# Design review: a nanobody against a GFA family protein

The target is a GFA family protein from Pseudomonadota: MRYEGGCLCRTVRYVSDAAPINERICHCRLCQRAIGASFNARLLFRIEDVSIEGPVRTYNSSQSLKRGFCPECGTTLFSMRESAGVMGITAGSLDDPGLFKPADHIWTSSRQPWLCLSDGLTEYPEAP

Starting nanobody, numbered sequentially rather than by an antibody scheme: QVQLQESGGGLVQAGGSLRLSCTTSGLTSSDNENSWFRQAPGEEREFVGAIDWEDGFTDYADSVKGRFTISRDNAKNTFYLQMNSLKTEDTAVYYCAAEDFEDWSFFKNYYYWGQGTQVTVSS

Predicted starting complex, target first:
């Protein structure tokens, strides 16, 4: 499977020919703030499996997690744990949104109150 | 509110092993790491290692890499620090820590600390 995507203005582009390690939807409050949306839907890859081109800027979200975004248009493209060698690509930045096949929801205890989940996926109130 | 409590400290001979536990409650974010820090007398608190809540990936300070292992048990809201091949320089008060980002009512993230547990490694 080939995963291609990028930011709204297209100055940052990525590609991967690898299968993601996992695919997950996080409802925690940090993810909601970081993405500026109701949840963070993302595909986890090994960093070595993703090629990224363009002017990416990063912000340290925690001790080991940084988030990458396009400084021109603001699109959040990934979260990255360099010490573990992994990165999560935002599902909304995919060219083909149908490639994202989530397995579960985590931190549903912090789910926005208007959001009803009925997709049949496994739900974890906090971590899996 | 976030609460963290360490246990498992004690006295151990150099080359020995010890396992610390940290029980957590009240966390609101999966991107938070649960972390271990330590502080020896007269020194600044230093990072030991961390585990994420989302995927369980770990990170370690160079001084403990290969000797210490962090793991978690989500059913018990507990994460652990397994310390092997202990050295006298590992003697310190060990603290578990978590960052918490606010729910709908907060605008500031906080770093929450446990009370600390003493580890003493004798030669």
């Amino acid at each position: 499977m080939r995963y291609e995507g990028g930011c709204l203005c297209r100055t940052v582009r990525y590609v991967s020919d690898a299968a993601p390690i996992n695919e997950r939807i996080c409802h925690c409050r940090l993810c909601q703030r970081a993405i500026g949306a109701s949840f963070n839907a993302r595909l986890l890859f090994r960093i070595e499996d993703v090629s990224i081109e363009g002017p990416v800027r990063t912000y340290n979200s925690s001790q080991s997690l940084k988030r990458g975004f396009c400084p021109e248009c603001g699109t959040t493209l990934f979260s990255m744990r360099e010490s573990a060698g992994v990165m999560g690509i935002t599902a909304g930045s995919l060219d083909d949104p149908g490639l994202f096949k989530p397995a579960d929801h985590i931190w549903t205890s912090s789910r926005q109150p208007w959001l009803c989940l009925s997709d049949g996926l496994t739900e974890y109130p906090e971590a899996p | 509110q976030v609460q963290l409590q360490e246990s498992g400290g004690g006295l151990v001979q150099a080359g020995g092993s010890l396992r610390l536990s940290c029980t957590t409650s009240g966390l609101t974010s999966s991107d938070n790491e649960n972390s271990w820090f330590r502080q020896a007398p007269g020194e600044e608190r230093e990072f030991v290692g961390a585990i994420d809540w989302e995927d369980g990936f770990t990170d370690y300070a160079d001084s403990v890499k290969g000797r210490f292992t962090i793991s978690r048990d989500n059913a018990k809201n507990t994460f652990y620090l397994q310390m092997n091949s202990l050295k006298t320089e590992d003697t310190a008060v060990y603290y578990c820590a978590a960052e918490d980002f606010e729910d709908w009512s907060f605008f500031k993230n906080y770093y929450y600390w446990g009370q600390g547990t003493q580890v003493t490694v004798s030669s």

Every structure here is modelled, and every verdict on binding is predicted from those models rather than measured.

## Ser30Lys, Glu33Asp and Phe101Pro

The first candidate alters CDR1 and CDR3 of the starting nanobody, which has no reliable placement on the target and thus no contacts to assign. The swaps are predicted to be neutral. The placement stays uncertain, and the starting design remains the incumbent.

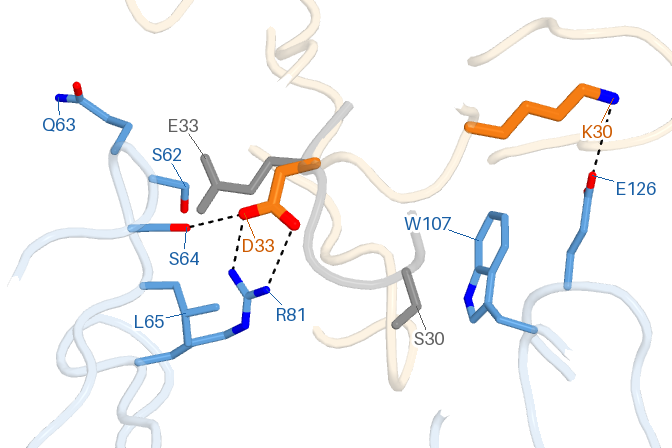
Glu33Asp and Ser30Lys, with old side chains in gray, new ones in orange and target residues, including Ser62, Trp107 and Glu126, in blue. In every panel, a dashed line is a polar contact in that particular model; only those that persist from model to model count as bonds in the text.

## Glu99Tyr and Phe101Asn

Both swaps replace CDR3 residues with no established partners. Predicted binding is about the same, so neither is kept. Tyr99 does lie against the target's Ser61 and Ser62, hydrogen-bonding to the Ser61 backbone, and Asn101 meets target Leu30, but these contacts bring no evident advantage.

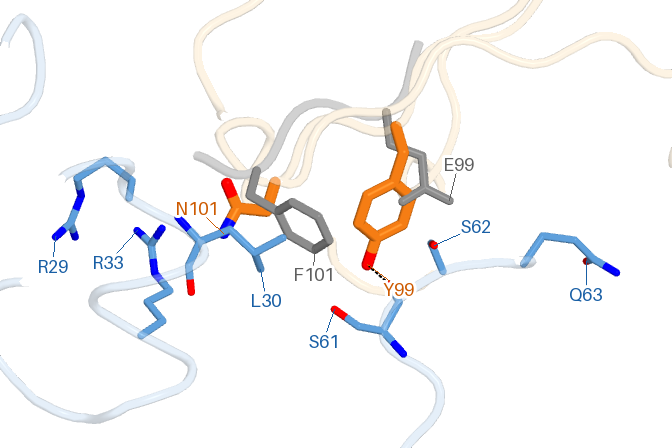
Glu99Tyr and Phe101Asn with target Leu30, Ser61 and Ser62.

## Thr28Tyr and Asp52Trp

Large aromatics enter CDR1 and CDR2, again at positions without known contacts. This candidate comes out behind in the prediction and is dropped. It finds no settled orientation, so contacts cannot explain why.

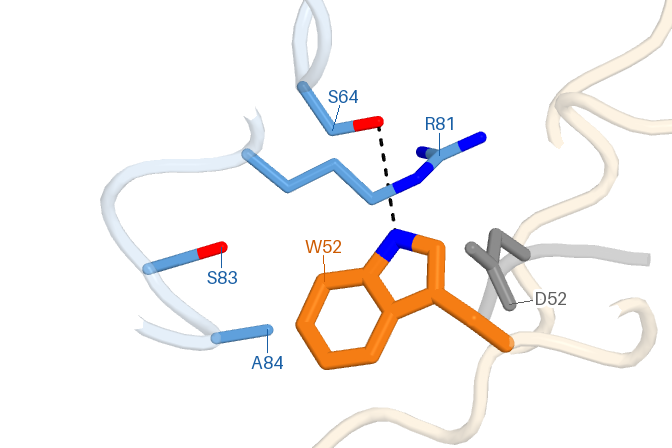
Asp52Trp with target Ser64, Arg81, Ser83 and Ala84.

## Asp31Glu, Trp53Phe and Asn109Arg

One residue changes in each CDR of the still unplaced starting design. The candidate is predicted to bind more tightly and becomes the incumbent.

A defined interface appears. Phe53 rests on target Trp107 and hydrogen-bonds to it through its own backbone, Arg109 hydrogen-bonds to the backbone of target Ser61, and Glu31 grazes target Leu30. Holding separate parts of the target may fix the orientation, though no swap can be credited alone.

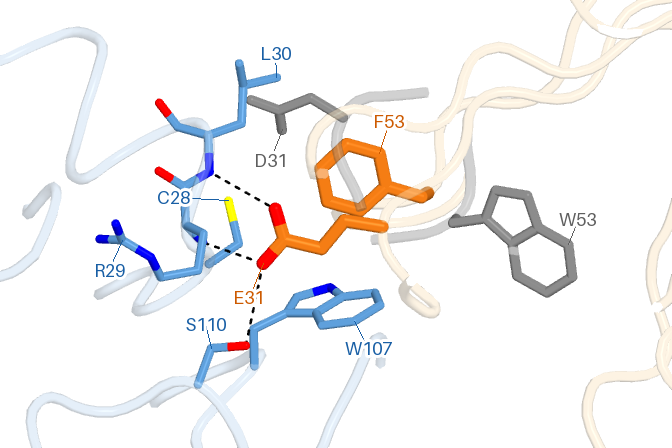
Asp31Glu and Trp53Phe with target Leu30 and Trp107, the old binder superposed on the new pose.

## Phe53Leu and Glu54Trp

In CDR2, Phe53 contacts target Trp107, while Glu54 lies against target Cys26 and Ile106 and forms a salt bridge with Arg42. The result is a large predicted loss, and the incumbent stands. The defined interface disappears, perhaps because an aromatic contact is removed just as a bulky ring replaces an acid beside an arginine.

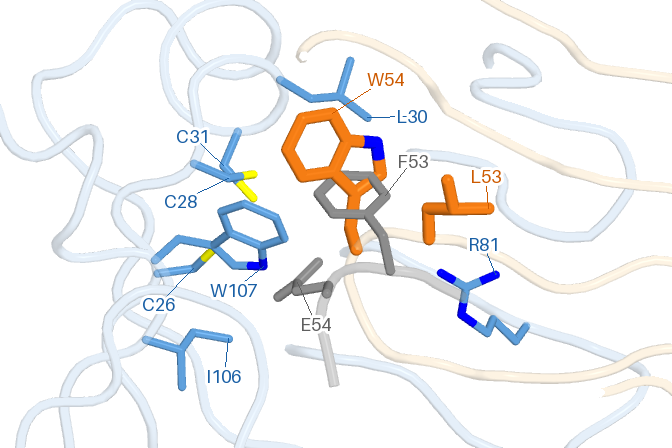
Glu54Trp and Phe53Leu with target Cys26, Ile106 and Trp107.

## Phe53Gln, Glu54Ile and Tyr111Phe

The same CDR2 pair, facing target Trp107 and Arg42, changes along with CDR3's Tyr111, which has no steady partner. This version is predicted to bind more weakly and is set aside. It too lacks a reliable placement. Glutamine may be a poor substitute for the ring, and isoleucine cannot form a salt bridge.

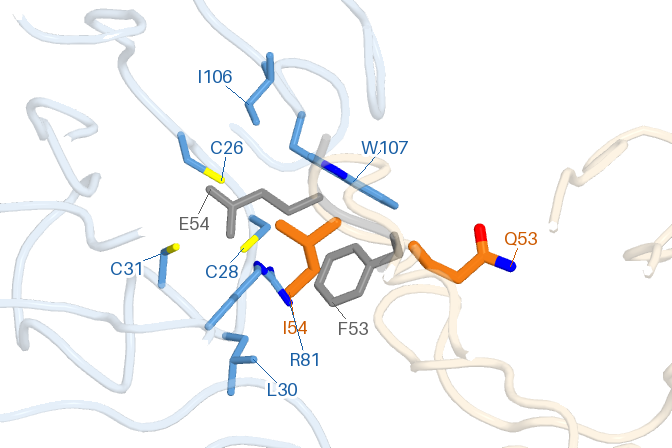
Glu54Ile and Phe53Gln with target Cys26, Ile106 and Trp107.

## Ser35Gly, Glu54Asp and Arg109Gly

Ser35 in CDR1 makes no consistent contact, Glu54 pairs with target Arg42, and Arg109 holds the backbone of target Ser61. Together the swaps are predicted to be deleterious, and none is kept. The orientation becomes uncertain even though position 54 stays acidic. Shorter reach, the missing arginine or glycine's flexibility could each contribute.

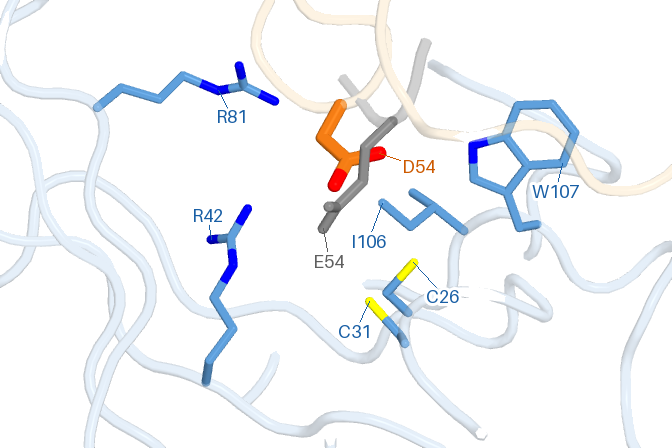
Glu54Asp with target Cys26, Arg42 and Ile106.

## Glu31Ile, Glu54Phe and Glu102Gln

This candidate replaces three acids: Glu31 at the edge of target Leu30, Glu54 beside target Arg42, and CDR3's Glu102, which has no steady contact. It falls behind the incumbent in the prediction and is discarded. No dependable interface remains, possibly because this arginine-rich surface favors a binder that keeps its negative charge.

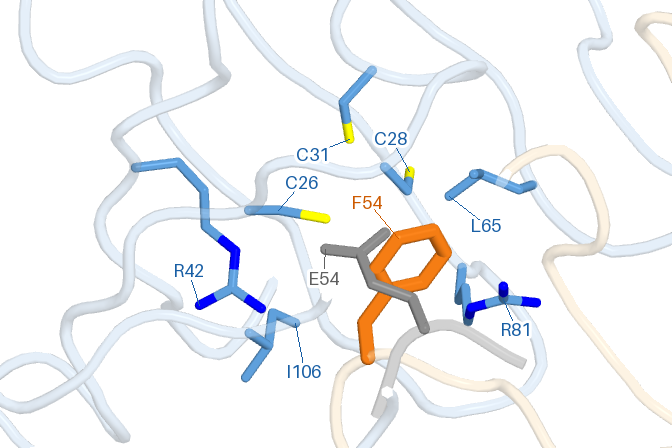
Glu54Phe with target Cys26, Arg42 and Arg81.

## Ser30Gly and Asp55Glu

Ser30 in CDR1 sits against target Trp107, and Asp55 in CDR2 forms salt bridges with target Arg24 and Arg42. A large predicted gain makes this candidate the incumbent.

Glu55 keeps both bridges and also reaches target Ile106, whereas Gly30 only brushes Trp107. Elsewhere, binder Glu33 engages the target's Ser62, Gln63 and Ser64, and binder Glu54 gives up its bridge to Arg42. The longer acid may let the nanobody seat more fully, although the glycine could share in that effect.

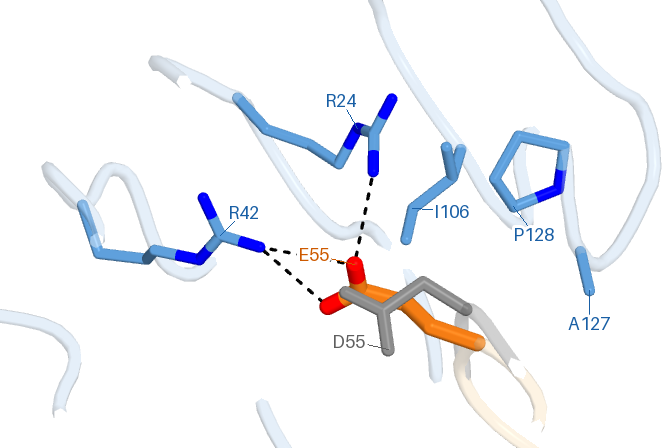
Asp55Glu with target Arg24, Arg42 and Ile106.

## Glu31Asp and Arg109Pro

Glu31 now nestles against target Cys28, Arg29 and Trp107, hydrogen-bonding to Ser110 and the backbone of Arg29 and Leu30. Arg109 hydrogen-bonds to target Tyr59 and the backbone of Asn60 and Ser61. The candidate is predicted to bind far worse and is rejected.

Asp31 retains only glancing contacts, and Pro109 has no steady ones. Binder Asn74 gains a hydrogen bond to target Glu126, but packing against target Ser62 and Ala84 is reduced. Aspartate is probably too short for glutamate's bonding network, and proline has no donor to offer backbone carbonyls.

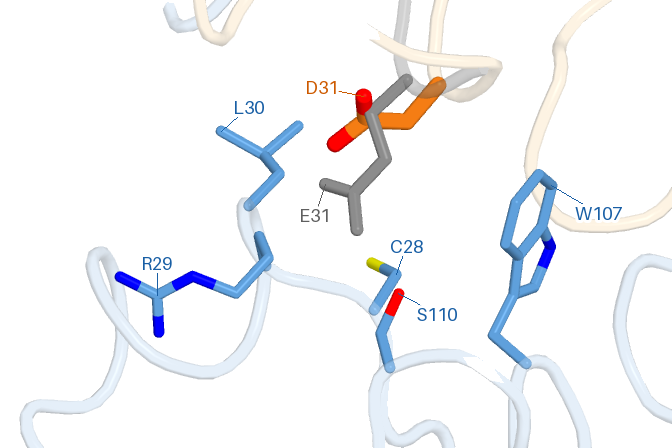
Glu31Asp with target Arg29, Leu30, Trp107 and Ser110.

## Glu33Ile and Phe57Asn

Glu33 hydrogen-bonds along the target's Ser62 to Ser64 stretch, and Phe57 in CDR2 covers target Arg81, Ala84 and Val86. Predicted binding is much weaker, leaving the incumbent in place. The nanobody loses its defined position. A hydrophobic group facing polar residues and a small amide facing a largely nonpolar patch are both plausible causes.

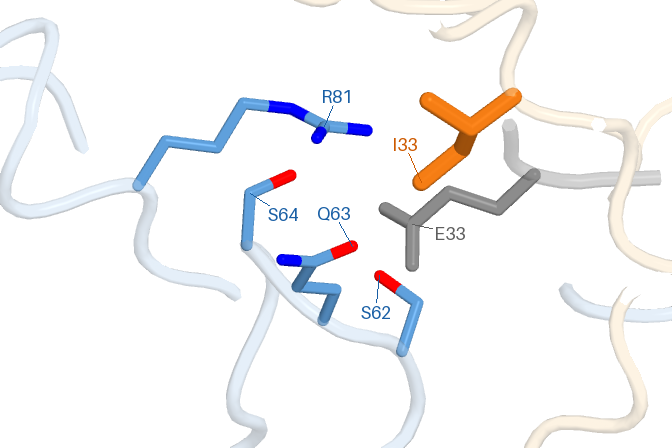
Glu33Ile with target Ser62, Gln63 and Ser64.

## Gly30Lys, Glu33Asp and Glu54Thr

Gly30 skims target Trp107, and Glu33 bonds along target Ser62 to Ser64. Glu54 touches target Cys26, pairs with Arg81 and hydrogen-bonds to Trp107 through its own backbone. The candidate comes out ahead in the prediction, and all three swaps carry forward.

Lys30 lies against Trp107 and forms a salt bridge with target Glu126. Thr54 preserves the backbone bond, while Asp33 scarcely reaches Ser62. The lysine's contacts may outweigh those surrendered. Lys30 and Asp33 also appear in the neutral first candidate, so any benefit probably depends on the surrounding residues.

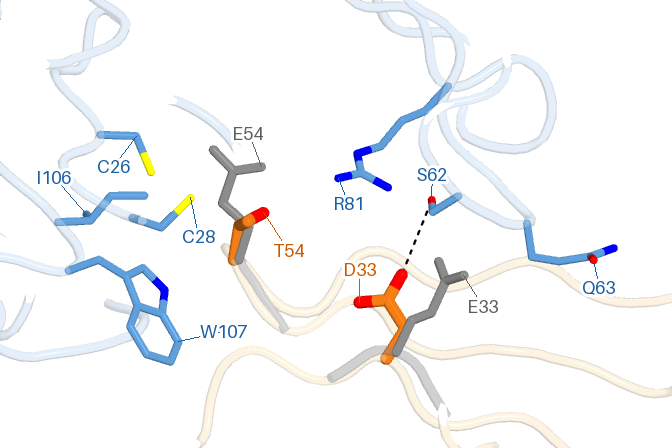
Glu54Thr and Glu33Asp with target Ser62, Arg81 and Trp107.

## Asp59Glu and Glu102His

Asp59 in CDR2 touches target Ser64 and hydrogen-bonds to Ser83. Glu102 lies along target Arg29 and pairs with Arg33. The swaps bring a predicted loss and are not kept.

Both new residues retain some packing, but the hydrogen bond and salt bridge vanish, and binder Lys30 no longer packs against target Glu126. The lost polar contacts probably matter, since glutamate changes the acid's reach and histidine cannot complement arginine's charge.

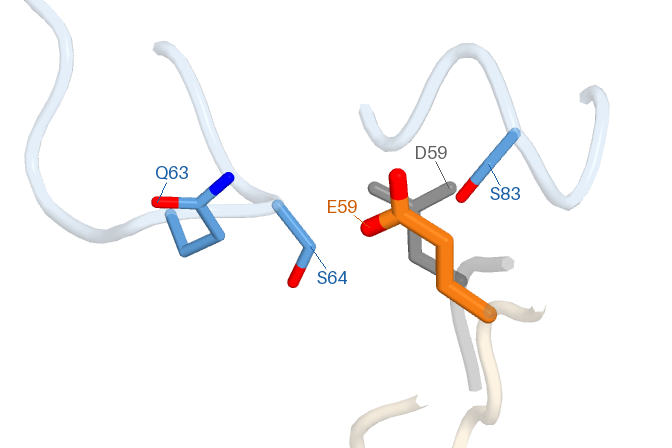
Asp59Glu with target Gln63, Ser64 and Ser83.

## Phe57Met, Phe101Ile and Tyr111Phe

Phe57 spans target Arg81, Ala84 and Val86, Phe101 meets target Leu30 and Ser62, and Tyr111 hydrogen-bonds to target Gln63. This candidate is predicted to bind worse, so the incumbent holds.

Met57 keeps only Arg81, Ile101 keeps only Leu30, and Phe111 lacks the hydroxyl that bonds to Gln63. Flat rings seem to cover these patches more fully than aliphatic chains, although the three effects cannot be separated.

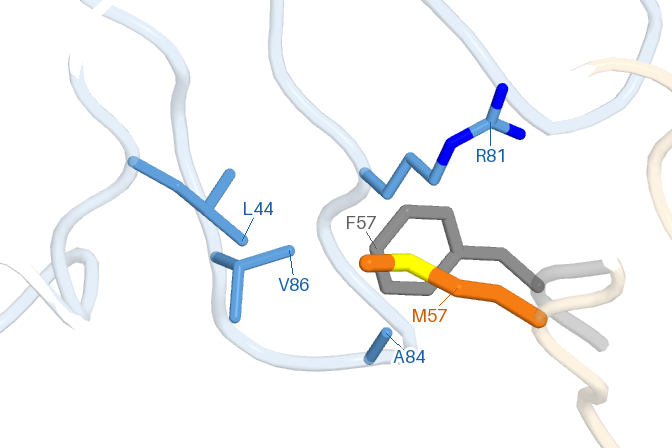
Phe57Met with target Arg81, Ala84 and Val86.

## Asp33Glu and Thr54Arg

Asp33 lightly touches target Ser62, and Thr54 makes its backbone bond to target Trp107. The prediction is essentially unchanged, and the incumbent stays.

Glu33 recovers its hydrogen bonds along target Ser62 to Ser64. Arg54 keeps the backbone bond and contacts target Cys26, Cys28 and Cys31, but brings its positive charge near target Arg67 and Arg81. Repulsion may cancel the added contacts.

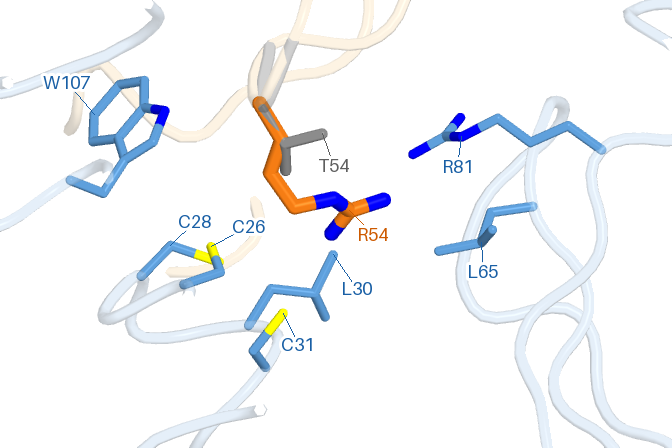
Thr54Arg with target Cys26, Cys28, Cys31 and Arg81.

## Phe57Tyr and Thr58Ser

In CDR2, Phe57 rests on target Arg81, Ala84 and Val86, while Thr58 just grazes target Ser83. The pair is predicted to be beneficial and joins the incumbent.

Both new residues keep the same partners, and binder Asp52 stops packing against Arg81, though the two form a salt bridge. The ring's coverage survives, but the contacts do not explain the gain.

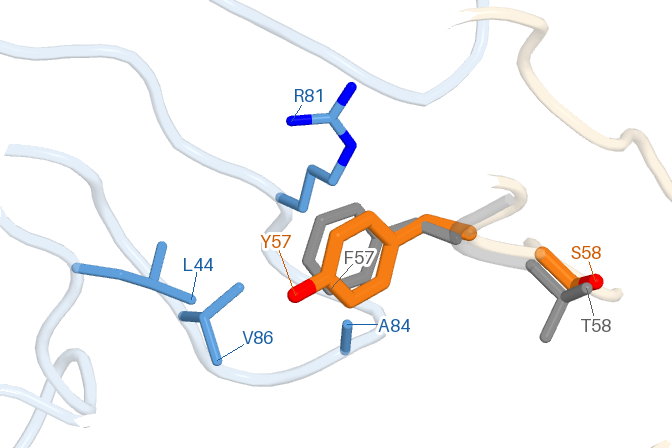
Phe57Tyr and Thr58Ser with target Leu44, Arg81, Ala84 and Val86.

## Thr54Leu, Glu102Met and Arg109Asn

Thr54 now hydrogen-bonds to target Arg81, Glu102 bridges target Arg29 and Arg33, and Arg109 bonds to the backbone of target Asn60 and Ser61. The candidate comes out far behind in the prediction and is dropped.

Leu54 touches target Cys28 and keeps the backbone bond to Trp107, Met102 merely lies against Arg29, and Asn109 has no steady partner. Losing polar contacts at separate sites likely outweighs a new salt bridge from binder Glu55 to Arg81.

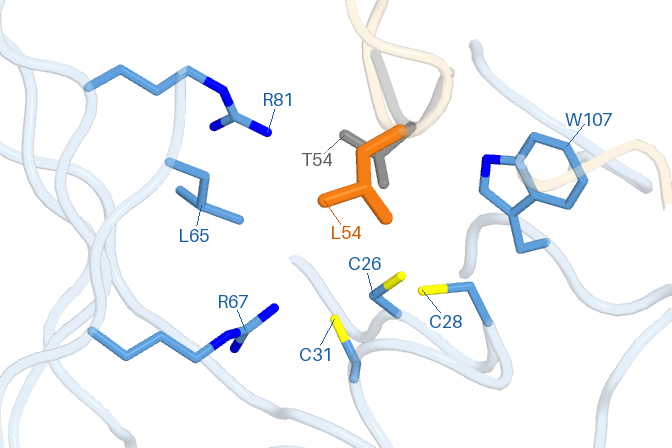
Thr54Leu with target Cys28, Arg81 and Trp107.

## Asp52Ala, Tyr57His and Arg109Gly

Asp52 pairs with target Arg81, Tyr57 covers that arginine along with Ala84 and Val86, and Arg109 holds the target backbone at Asn60 and Ser61. These swaps are predicted to be strongly deleterious, and none is adopted.

Ala52 hardly touches Arg81, His57 contacts only that arginine, and Gly109 just brushes target Gln63. Binder Glu99 gains a bond to the Gln63 backbone, apparently too little to replace the lost salt bridge, packing and hydrogen bonds.

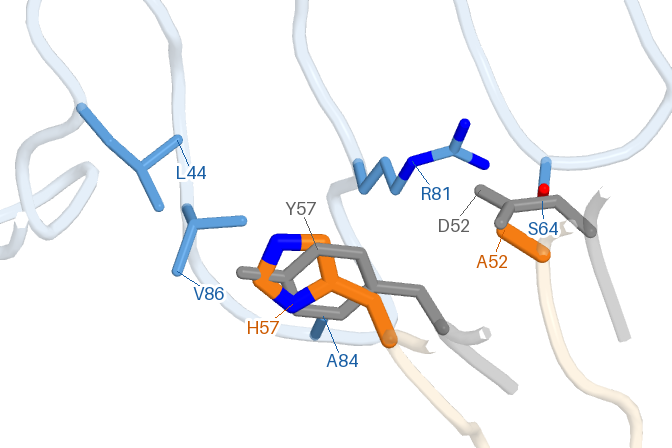
Tyr57His and Asp52Ala with target Arg81, Ala84 and Val86.

## The resulting design and what the predictions favor

The best design carries Ser30Lys, Asp31Glu, Glu33Asp, Trp53Phe, Glu54Thr, Asp55Glu, Phe57Tyr, Thr58Ser and Asn109Arg. It is predicted to bind far more tightly than the start, through a confidently modelled interface.

Final sequence: QVQLQESGGGLVQAGGSLRLSCTTSGLTSKENDNSWFRQAPGEEREFVGAIDFTEGYSDYADSVKGRFTISRDNAKNTFYLQMNSLKTEDTAVYYCAAEDFEDWSFFKRYYYWGQGTQVTVSS

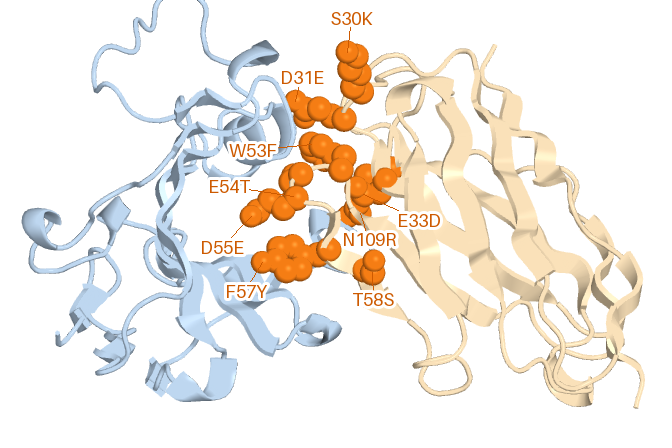
The final complex, with the target in pale blue, the binder in pale orange and side chains that differ from the start as orange spheres.

Because every candidate combines swaps, preferences at single positions are inferences. The predictions favor binder acids facing the target's arginines: Glu55 at Arg24 and Arg42, Asp52 at Arg81, and Glu102 at Arg29 and Arg33. Lys30 supplies the opposite pairing with target Glu126.

They also favor hydrogen-bonding groups of suitable reach: long Glu31 and Arg109 for the target's backbone, short Asp59 for its Ser83, and Tyr111 for its Gln63. Rings carry much of the packing, with Phe53 on target Trp107, Phe101 on target Leu30 and Ser62, and Tyr57 across target Arg81, Ala84 and Val86. Binder position 33 accepts either acid, and position 54 accommodates threonine, glutamate or, alongside Glu33, arginine.

The predictions argue against candidates that shorten Glu31, remove Arg109, neutralize the acids at 52 or 102, give up the six-membered ring at 57, or place a large hydrophobic residue at 54.